The target is a Zn-ribbon domain-containing OB-fold protein from Halobacteria.

Target sequence: MRSKPRDDGYDDLLDAAEAGEAYYLACENGHGSLPPRRSCPHCGSPELSEEPLPESGTVETYTTTQIAAPSFSAKTPYMTAVADFGPVRVTGIVRADPEEISVGMRVGLAVGRNTMTGNRMLTFHPR

Starting nanobody sequence: EVQLVESGGGVVQPGGSLRLSCVASRITVSSERMAWYRQTPGNQRDWLATIFTSGSTNYADSVKGRFTVSRDNAKNTVYLQMNSLRPEDTALYYCRDGSDGYWGQGTLVTVSS

Modelled complex:
Amino acid sequence: MRSKPRDDGYDDLLDAAEAGEAYYLACENGHGSLPPRRSCPHCGSPELSEEPLPESGTVETYTTTQIAAPSFSAKTPYMTAVADFGPVRVTGIVRADPEEISVGMRVGLAVGRNTMTGNRMLTFHPR
Amino acid sequence: EVQLVESGGGVVQPGGSLRLSCVASRITVSSERMAWYRQTPGNQRDWLATIFTSGSTNYADSVKGRFTVSRDNAKNTVYLQMNSLRPEDTALYYCRDGSDGYWGQGTLVTVSS
Repeated sequence: MRSKPRDDGYDDLLDAAEAGEAYYLACENGHGSLPPRRSCPHCGSPELSEEPLPESGTVETYTTTQIAAPSFSAKTPYMTAVADFGPVRVTGIVRADPEEISVGMRVGLAVGRNTMTGNRMLTFHPR
Repeated sequence: EVQLVESGGGVVQPGGSLRLSCVASRITVSSERMAWYRQTPGNQRDWLATIFTSGSTNYADSVKGRFTVSRDNAKNTVYLQMNSLRPEDTALYYCRDGSDGYWGQGTLVTVSS
């Protein structure tokens, strides 16, 4: 019998990733997904279990998001990437200069914080 | 309320072995990501090993090949088998339910000649 008083979706994955225990959800039919999930999004199986996420993934695509600057404010674009970790694709923020990222690049997963809000997010760094 | 009780710590010579146990109550260890950590005075707790709900395991580089995490579902217990112990393995060892963030109270391992 178990008690679960805290949010167990995306926040749990962030907690695990900060601890070096990043995971994905594997279904009985071999598909991978990320929490929160009650069933596999590919086949509907309700039998999900945690598997360790591979240590690195490969960047499949990225985009630069620009924010319209207030008058005379410097602005720093940021990059969002999708990386293929094998069983699952993961979306995260790239912490690197634009000329340092490329499709096919190897990345590791980490957790970063938005300095203005304190919100946590998945980030990628070169491997 | 979830309780995790570690045991099996003690004094051992370098090169020796110990098996730590973590008995859980109010959770089912096979349904949780369970982990071992250790702490030396003045430092943060260091992650050592995790057994995921699938049964797959992962280890910190510092203990890979020397430590093995396992579980016995009938006893609702997680184990840490520690082999080839070194003086730097001296620490307070904690079991953790990673899903809900509960910690045990720890068991002391001392490795000294």

All structures and binding effects described here are computed predictions that only experiments could confirm.

## Tyr102Ile

Does Tyr102Ile, in the nanobody's CDR3, make a difference? Predicted binding is essentially unchanged. Neither side chain makes a lasting contact with the target, which probably explains the tolerance. The starting design remains the parent, the best design so far.

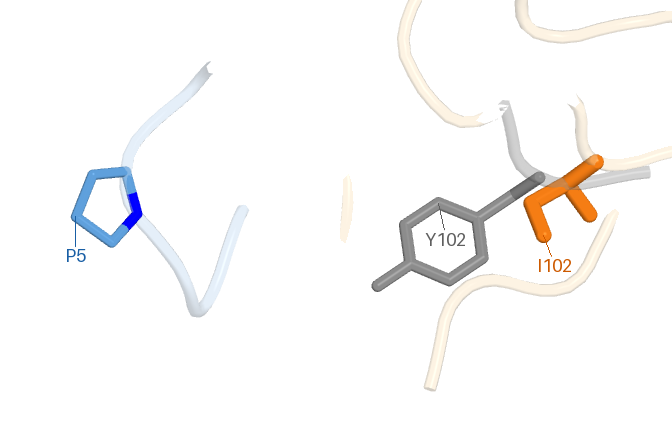
Tyr102Ile is shown with target Pro5, with the old side chain gray, the new one orange and the target blue. In every panel, a dashed line is a polar contact in that particular model; some don't hold up in repeat predictions, and the text doesn't count them.

## Thr28Phe/Ser54Asn

What follows from Thr28Phe/Ser54Asn, in CDR1 and CDR2? Predicted affinity decreases sharply. In the parent, Thr28 only grazes target Met1, whereas Ser54 hydrogen-bonds to the target's Glu50 backbone and to Glu51. Asparagine may fit poorly there, but the variant cannot be placed reliably, and neither substitution is tested alone.

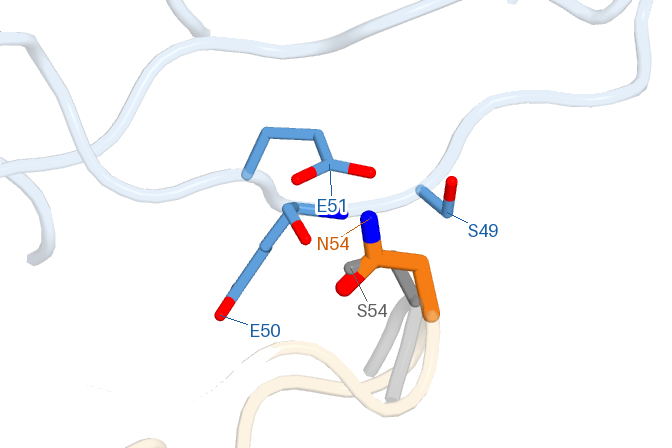
Ser54Asn is laid onto the parent's pose beside target Ser49, Glu50 and Glu51.

## Phe52Glu/Thr53Ser

How does CDR2 respond to Phe52Glu/Thr53Ser? The pair is computed to be highly unfavorable, with no dependable binding orientation. Phe52 rests against target Glu21, Tyr23, Glu50 and Pro52, while Thr53 hydrogen-bonds to the Glu50 backbone. Replacing a ring with a negative charge among glutamates plausibly trades packing for repulsion, though Thr53Ser may contribute.

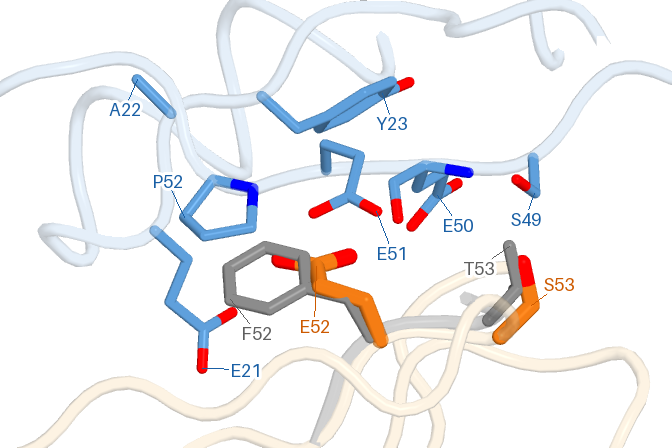
Phe52Glu/Thr53Ser is overlaid on the parent's pose near target Glu21, Tyr23, Glu50 and Pro52.

## Phe52Tyr

What does adding a hydroxyl through Phe52Tyr do? Predicted binding is improved. The ring keeps its contacts with target Glu21, Tyr23, Glu50 and Pro52, and tyrosine adds a hydrogen bond to the Glu21 backbone. Gaining a polar anchor without giving up packing likely explains the benefit. This variant becomes the parent.

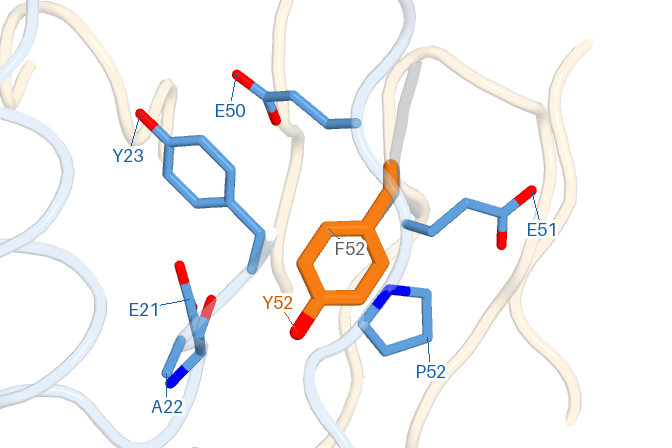
Phe52Tyr appears among target Glu21, Tyr23, Glu50 and Pro52.

## Tyr52Phe/Thr53Ala

What if Tyr52Phe/Thr53Ala removes both neighboring hydroxyls? The modelled interaction gets much weaker, and the binder's placement becomes uncertain. The new side chains cannot hydrogen-bond to the target backbone at Glu21 and Glu50. Since this variant differs from the well-placed starting design only by Thr53Ala, the threonine appears important in itself.

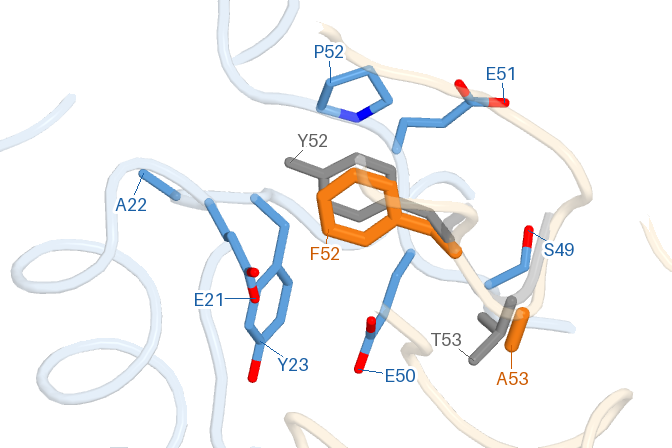
Tyr52Phe/Thr53Ala is superimposed on the parent's pose with target Glu21, Tyr23, Glu50 and Pro52.

## Tyr52Leu/Gly98Ser

How does Tyr52Leu/Gly98Ser, spanning CDR2 and CDR3, fare? It is predicted to be strongly deleterious, and no trustworthy complex emerges. Leucine lacks the flat ring and hydroxyl that Tyr52 presents around target Glu21, whereas Gly98 merely brushes target Asp12. Losing tyrosine is the likelier cause, although this pair cannot establish that.

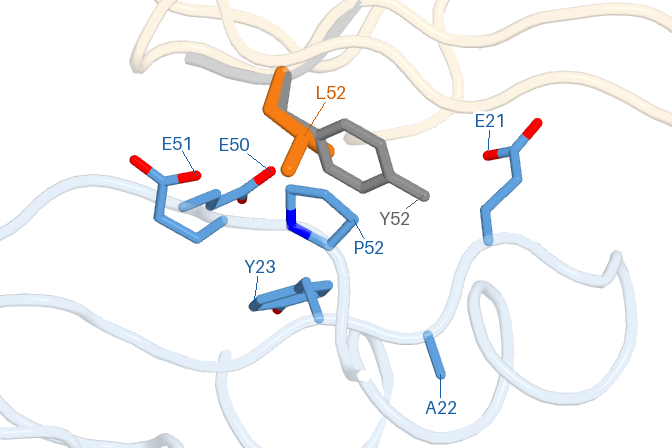
Tyr52Leu is laid onto the parent's pose among target Glu21, Tyr23, Glu50 and Pro52.

## Thr53His

What happens with Thr53His alone in CDR2? Predicted binding is greatly reduced. Histidine hydrogen-bonds to target Arg6 and lies against Ser49 and Glu50, and binder Asp100 gains a salt bridge to target Arg2. However, the target's Glu50 backbone loses its hydrogen bonds to binder Thr53 and to the Ser54 backbone. That close pairing seems to matter more than the added contacts.

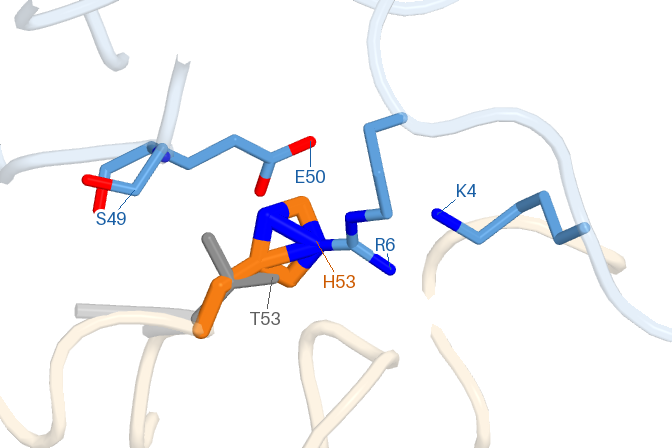
Thr53His is drawn with target Lys4, Arg6, Ser49 and Glu50.

## Arg33Met/Thr53Gly

What is the effect of Arg33Met/Thr53Gly? Predicted affinity falls steeply, leaving no reliable pose. In the parent, CDR1 Arg33 forms salt bridges with target Asp12, Glu21 and Glu50 and leans on Tyr23. Methionine offers this acidic cluster no charge, and glycine removes the threonine side chain beside target Glu50. Either loss could be responsible.

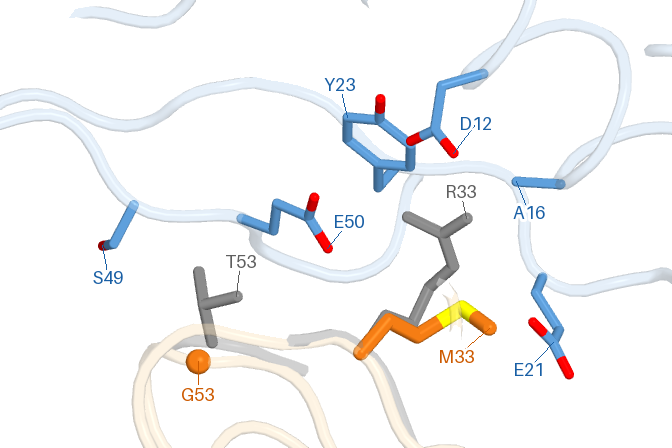
Arg33Met/Thr53Gly is overlaid on the parent's pose with target Asp12, Glu21, Tyr23 and Glu50.

## Ser54Asp/Gly98Ile

Where does Ser54Asp/Gly98Ile lead? The combination is computed to be very unfavorable. Aspartate would bring negative charge to where Ser54 hydrogen-bonds with target Glu50 and Glu51, and isoleucine would add bulk near target Asp12. Repulsion and crowding are both plausible, but the variant's position is too uncertain to tell.

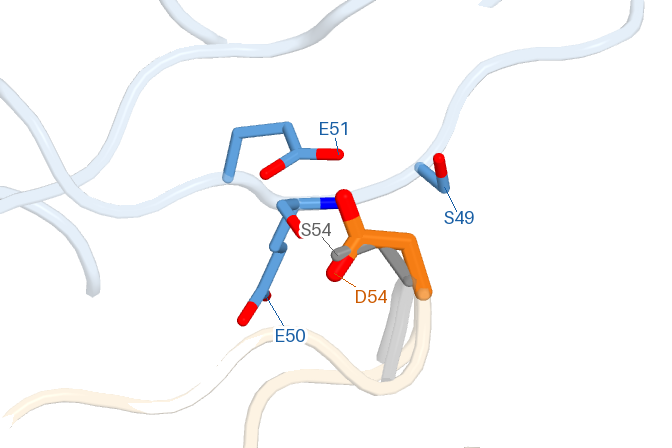
Ser54Asp is superimposed on the parent's pose beside target Ser49, Glu50 and Glu51.

## Arg33Tyr/Thr57Ser

What comes of Arg33Tyr/Thr57Ser, in CDR1 and CDR2? The modelled interaction becomes far weaker. The binder adopts a different pose, with Tyr33 against target Ala110 and His125, and position 57 loses its faint contact with target Pro52. Losing the arginine's salt bridges probably matters more, though the substitutions are not separated.

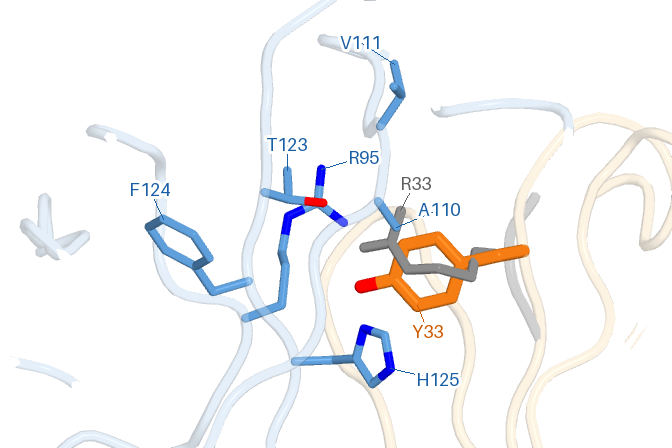
Arg33Tyr is shown near target Ala110 and His125, with the parent laid onto the new pose.

## Asn58Lys/Asp100Trp

What results from Asn58Lys/Asp100Trp, in CDR2 and CDR3? Predicted affinity increases. Asn58 only skims target Pro52, but the longer, positive lysine forms a salt bridge with target Glu55 and a hydrogen bond to the Gly20 backbone. Asp100 has no stable partner, whereas tryptophan's broad ring lies along target Arg2, Ser3, Lys4 and Pro5.

The backbone of binder Ser31 also gains a hydrogen bond to target Lys4, while target Glu21 loses its salt bridge to binder Arg33 and its hydrogen bond to binder Trp47. Either substitution could drive the net gain, and both pass into the new parent.

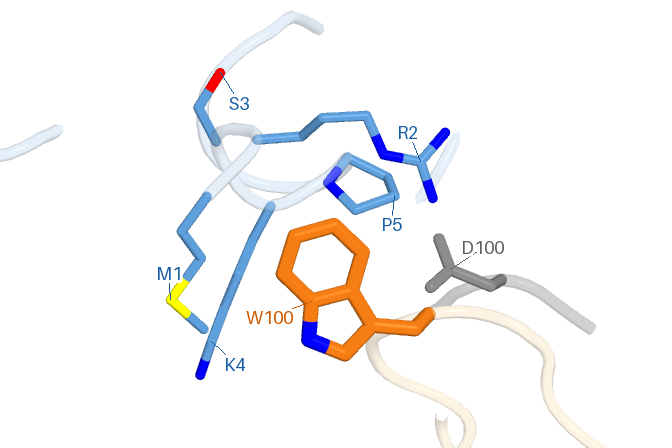
Asp100Trp appears with target Met1 through Pro5.

## Arg33Tyr/Ser99Tyr

How does this parent take Arg33Tyr/Ser99Tyr, in CDR1 and CDR3? Predicted binding is reduced. The pose changes, and Arg33's salt bridges to target Asp12 and Glu50 disappear. Both tyrosines settle against target Glu18 and Val111, and Tyr99, replacing a scarcely engaged serine, hydrogen-bonds to target Glu18, Arg95 and Arg113. Both variants containing Arg33Tyr relocate, suggesting that arginine holds the binder at its original site.

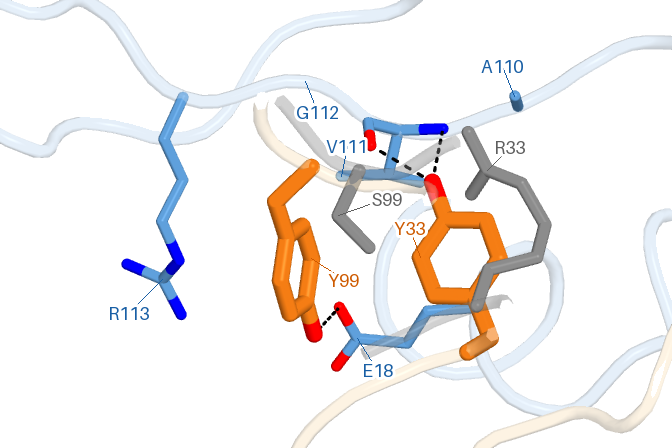
Arg33Tyr/Ser99Tyr is shown with target Glu18, Val111 and Arg113, with the parent laid onto the new pose.

## Thr50Ser

Does removing a CDR2 methyl group through Thr50Ser matter? The substitution is predicted to be deleterious. Serine keeps the hydrogen bond and packing with target Glu21, so local contacts do not explain the result. The effect may be indirect, since binder Ser31 and Tyr37 lose hydrogen bonds to target Lys4 and Glu21, respectively.

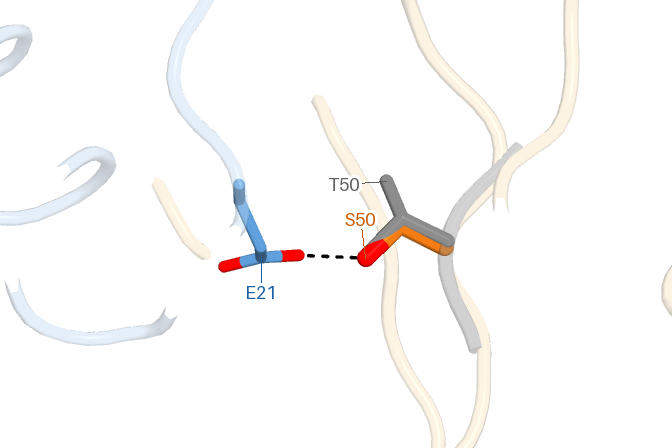
Thr50Ser is drawn beside target Glu21.

## Gly98Ser

What does Gly98Ser do by itself in CDR3? The modelled interaction gets stronger, making this the new parent. Where glycine hardly reaches target Asp12, serine hydrogen-bonds to target Glu21, and binder Glu32 gains a salt bridge with target Lys4. A small hydrogen-bond donor seems to suit this acidic spot. That also points to Tyr52Leu as the problem in the earlier pair, although the parent differs.

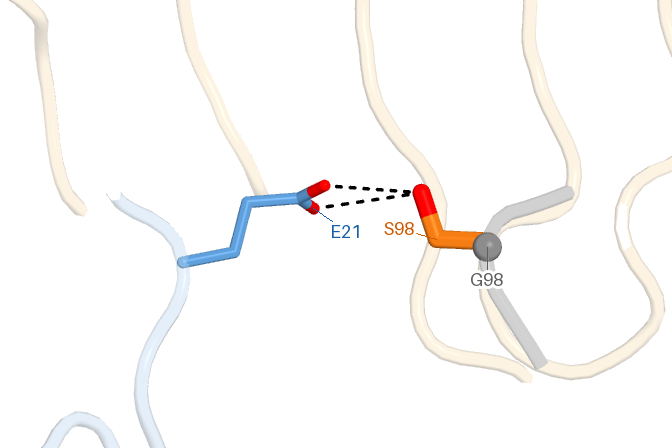
Gly98Ser is shown next to target Glu21.

## Thr53Ile

How does Thr53Ile, which keeps a branched side chain, compare? Predicted affinity decreases substantially. Isoleucine still touches target Glu50 but loses the hydrogen bond to its backbone. Binder Ser31 and Glu32 also lose their bonds to target Lys4, and Arg33 its bridge to target Asp12. As with histidine, packing apparently cannot replace threonine's hydroxyl.

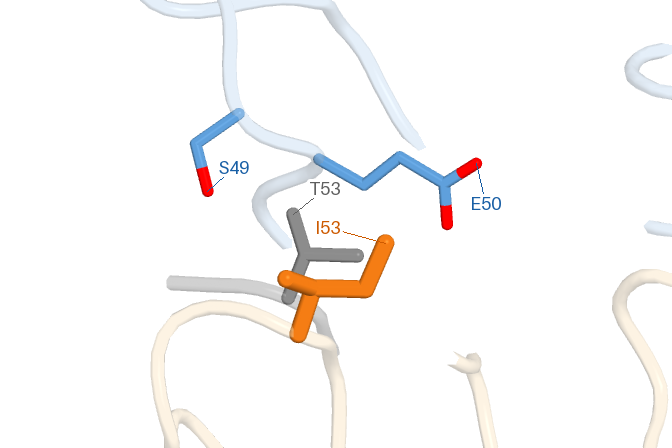
Thr53Ile appears beside target Ser49 and Glu50.

## Ser99Ile

What does Ser99Ile bring to CDR3? It is computed to be unfavorable. Serine lightly touches target Pro5, Asp12 and Glu50, while isoleucine rests on target Arg6. Binder Trp47 regains a hydrogen bond to target Glu21 but loses contact with Gly20, and binder Ser31 and Tyr37 lose their hydrogen bonds to the target. The added bulk may shift the surrounding interface.

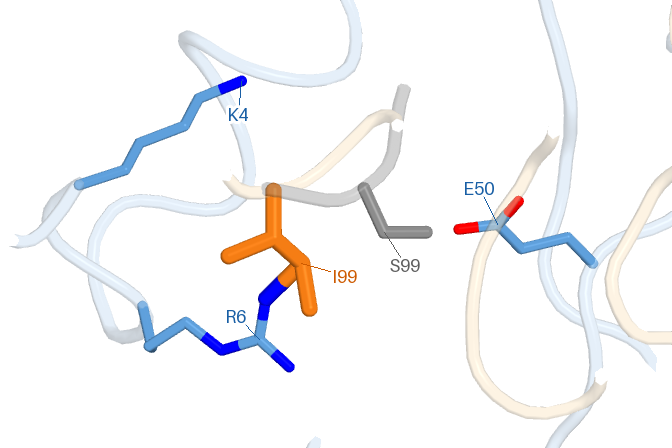
Ser99Ile is drawn with target Lys4, Arg6 and Glu50.

## The resulting design

The best design carries Phe52Tyr/Asn58Lys/Gly98Ser/Asp100Trp, and its predicted binding is greatly improved over the start.

Final sequence: EVQLVESGGGVVQPGGSLRLSCVASRITVSSERMAWYRQTPGNQRDWLATIYTSGSTKYADSVKGRFTVSRDNAKNTVYLQMNSLRPEDTALYYCRDSSWGYWGQGTLVTVSS

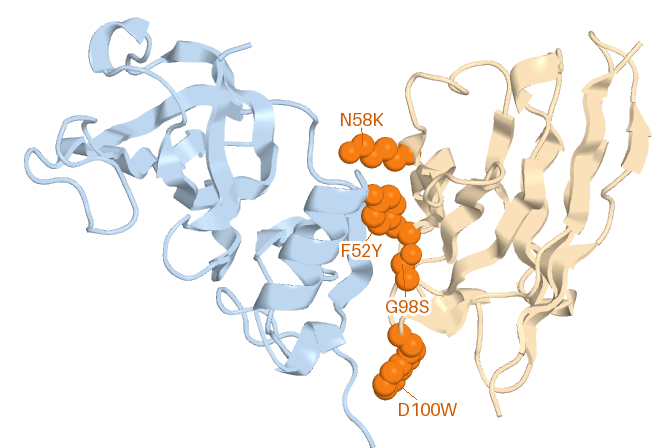
The whole final complex shows the target in pale blue and the binder in pale orange, with substituted side chains as orange spheres.

The predictions favor a binder that meets this target's acidic surface with positive charges and hydrogen-bond donors. Arg33 pairs with target Asp12 and Glu50, Lys58 reaches target Glu55, and Tyr37, Thr50 and Ser98 bond to target Glu21. In CDR2, they favor a hydroxyl-bearing aromatic ring at 52 and small hydroxyl side chains, Thr53 and Ser54, along the target's Glu50 backbone. In CDR3, Trp100 covers the target's N-terminal segment, though its benefit is seen only together with Lys58.

They argue against replacing Thr53, trimming Thr50 or adding bulk at 99. Less directly, paired substitutions warn against removing Arg33's charge, losing the ring at 52, or placing acidic side chains at 52 or 54. Extra contacts are generally not expected to help when they cost the hydrogen bonds between CDR2 and the target's backbone.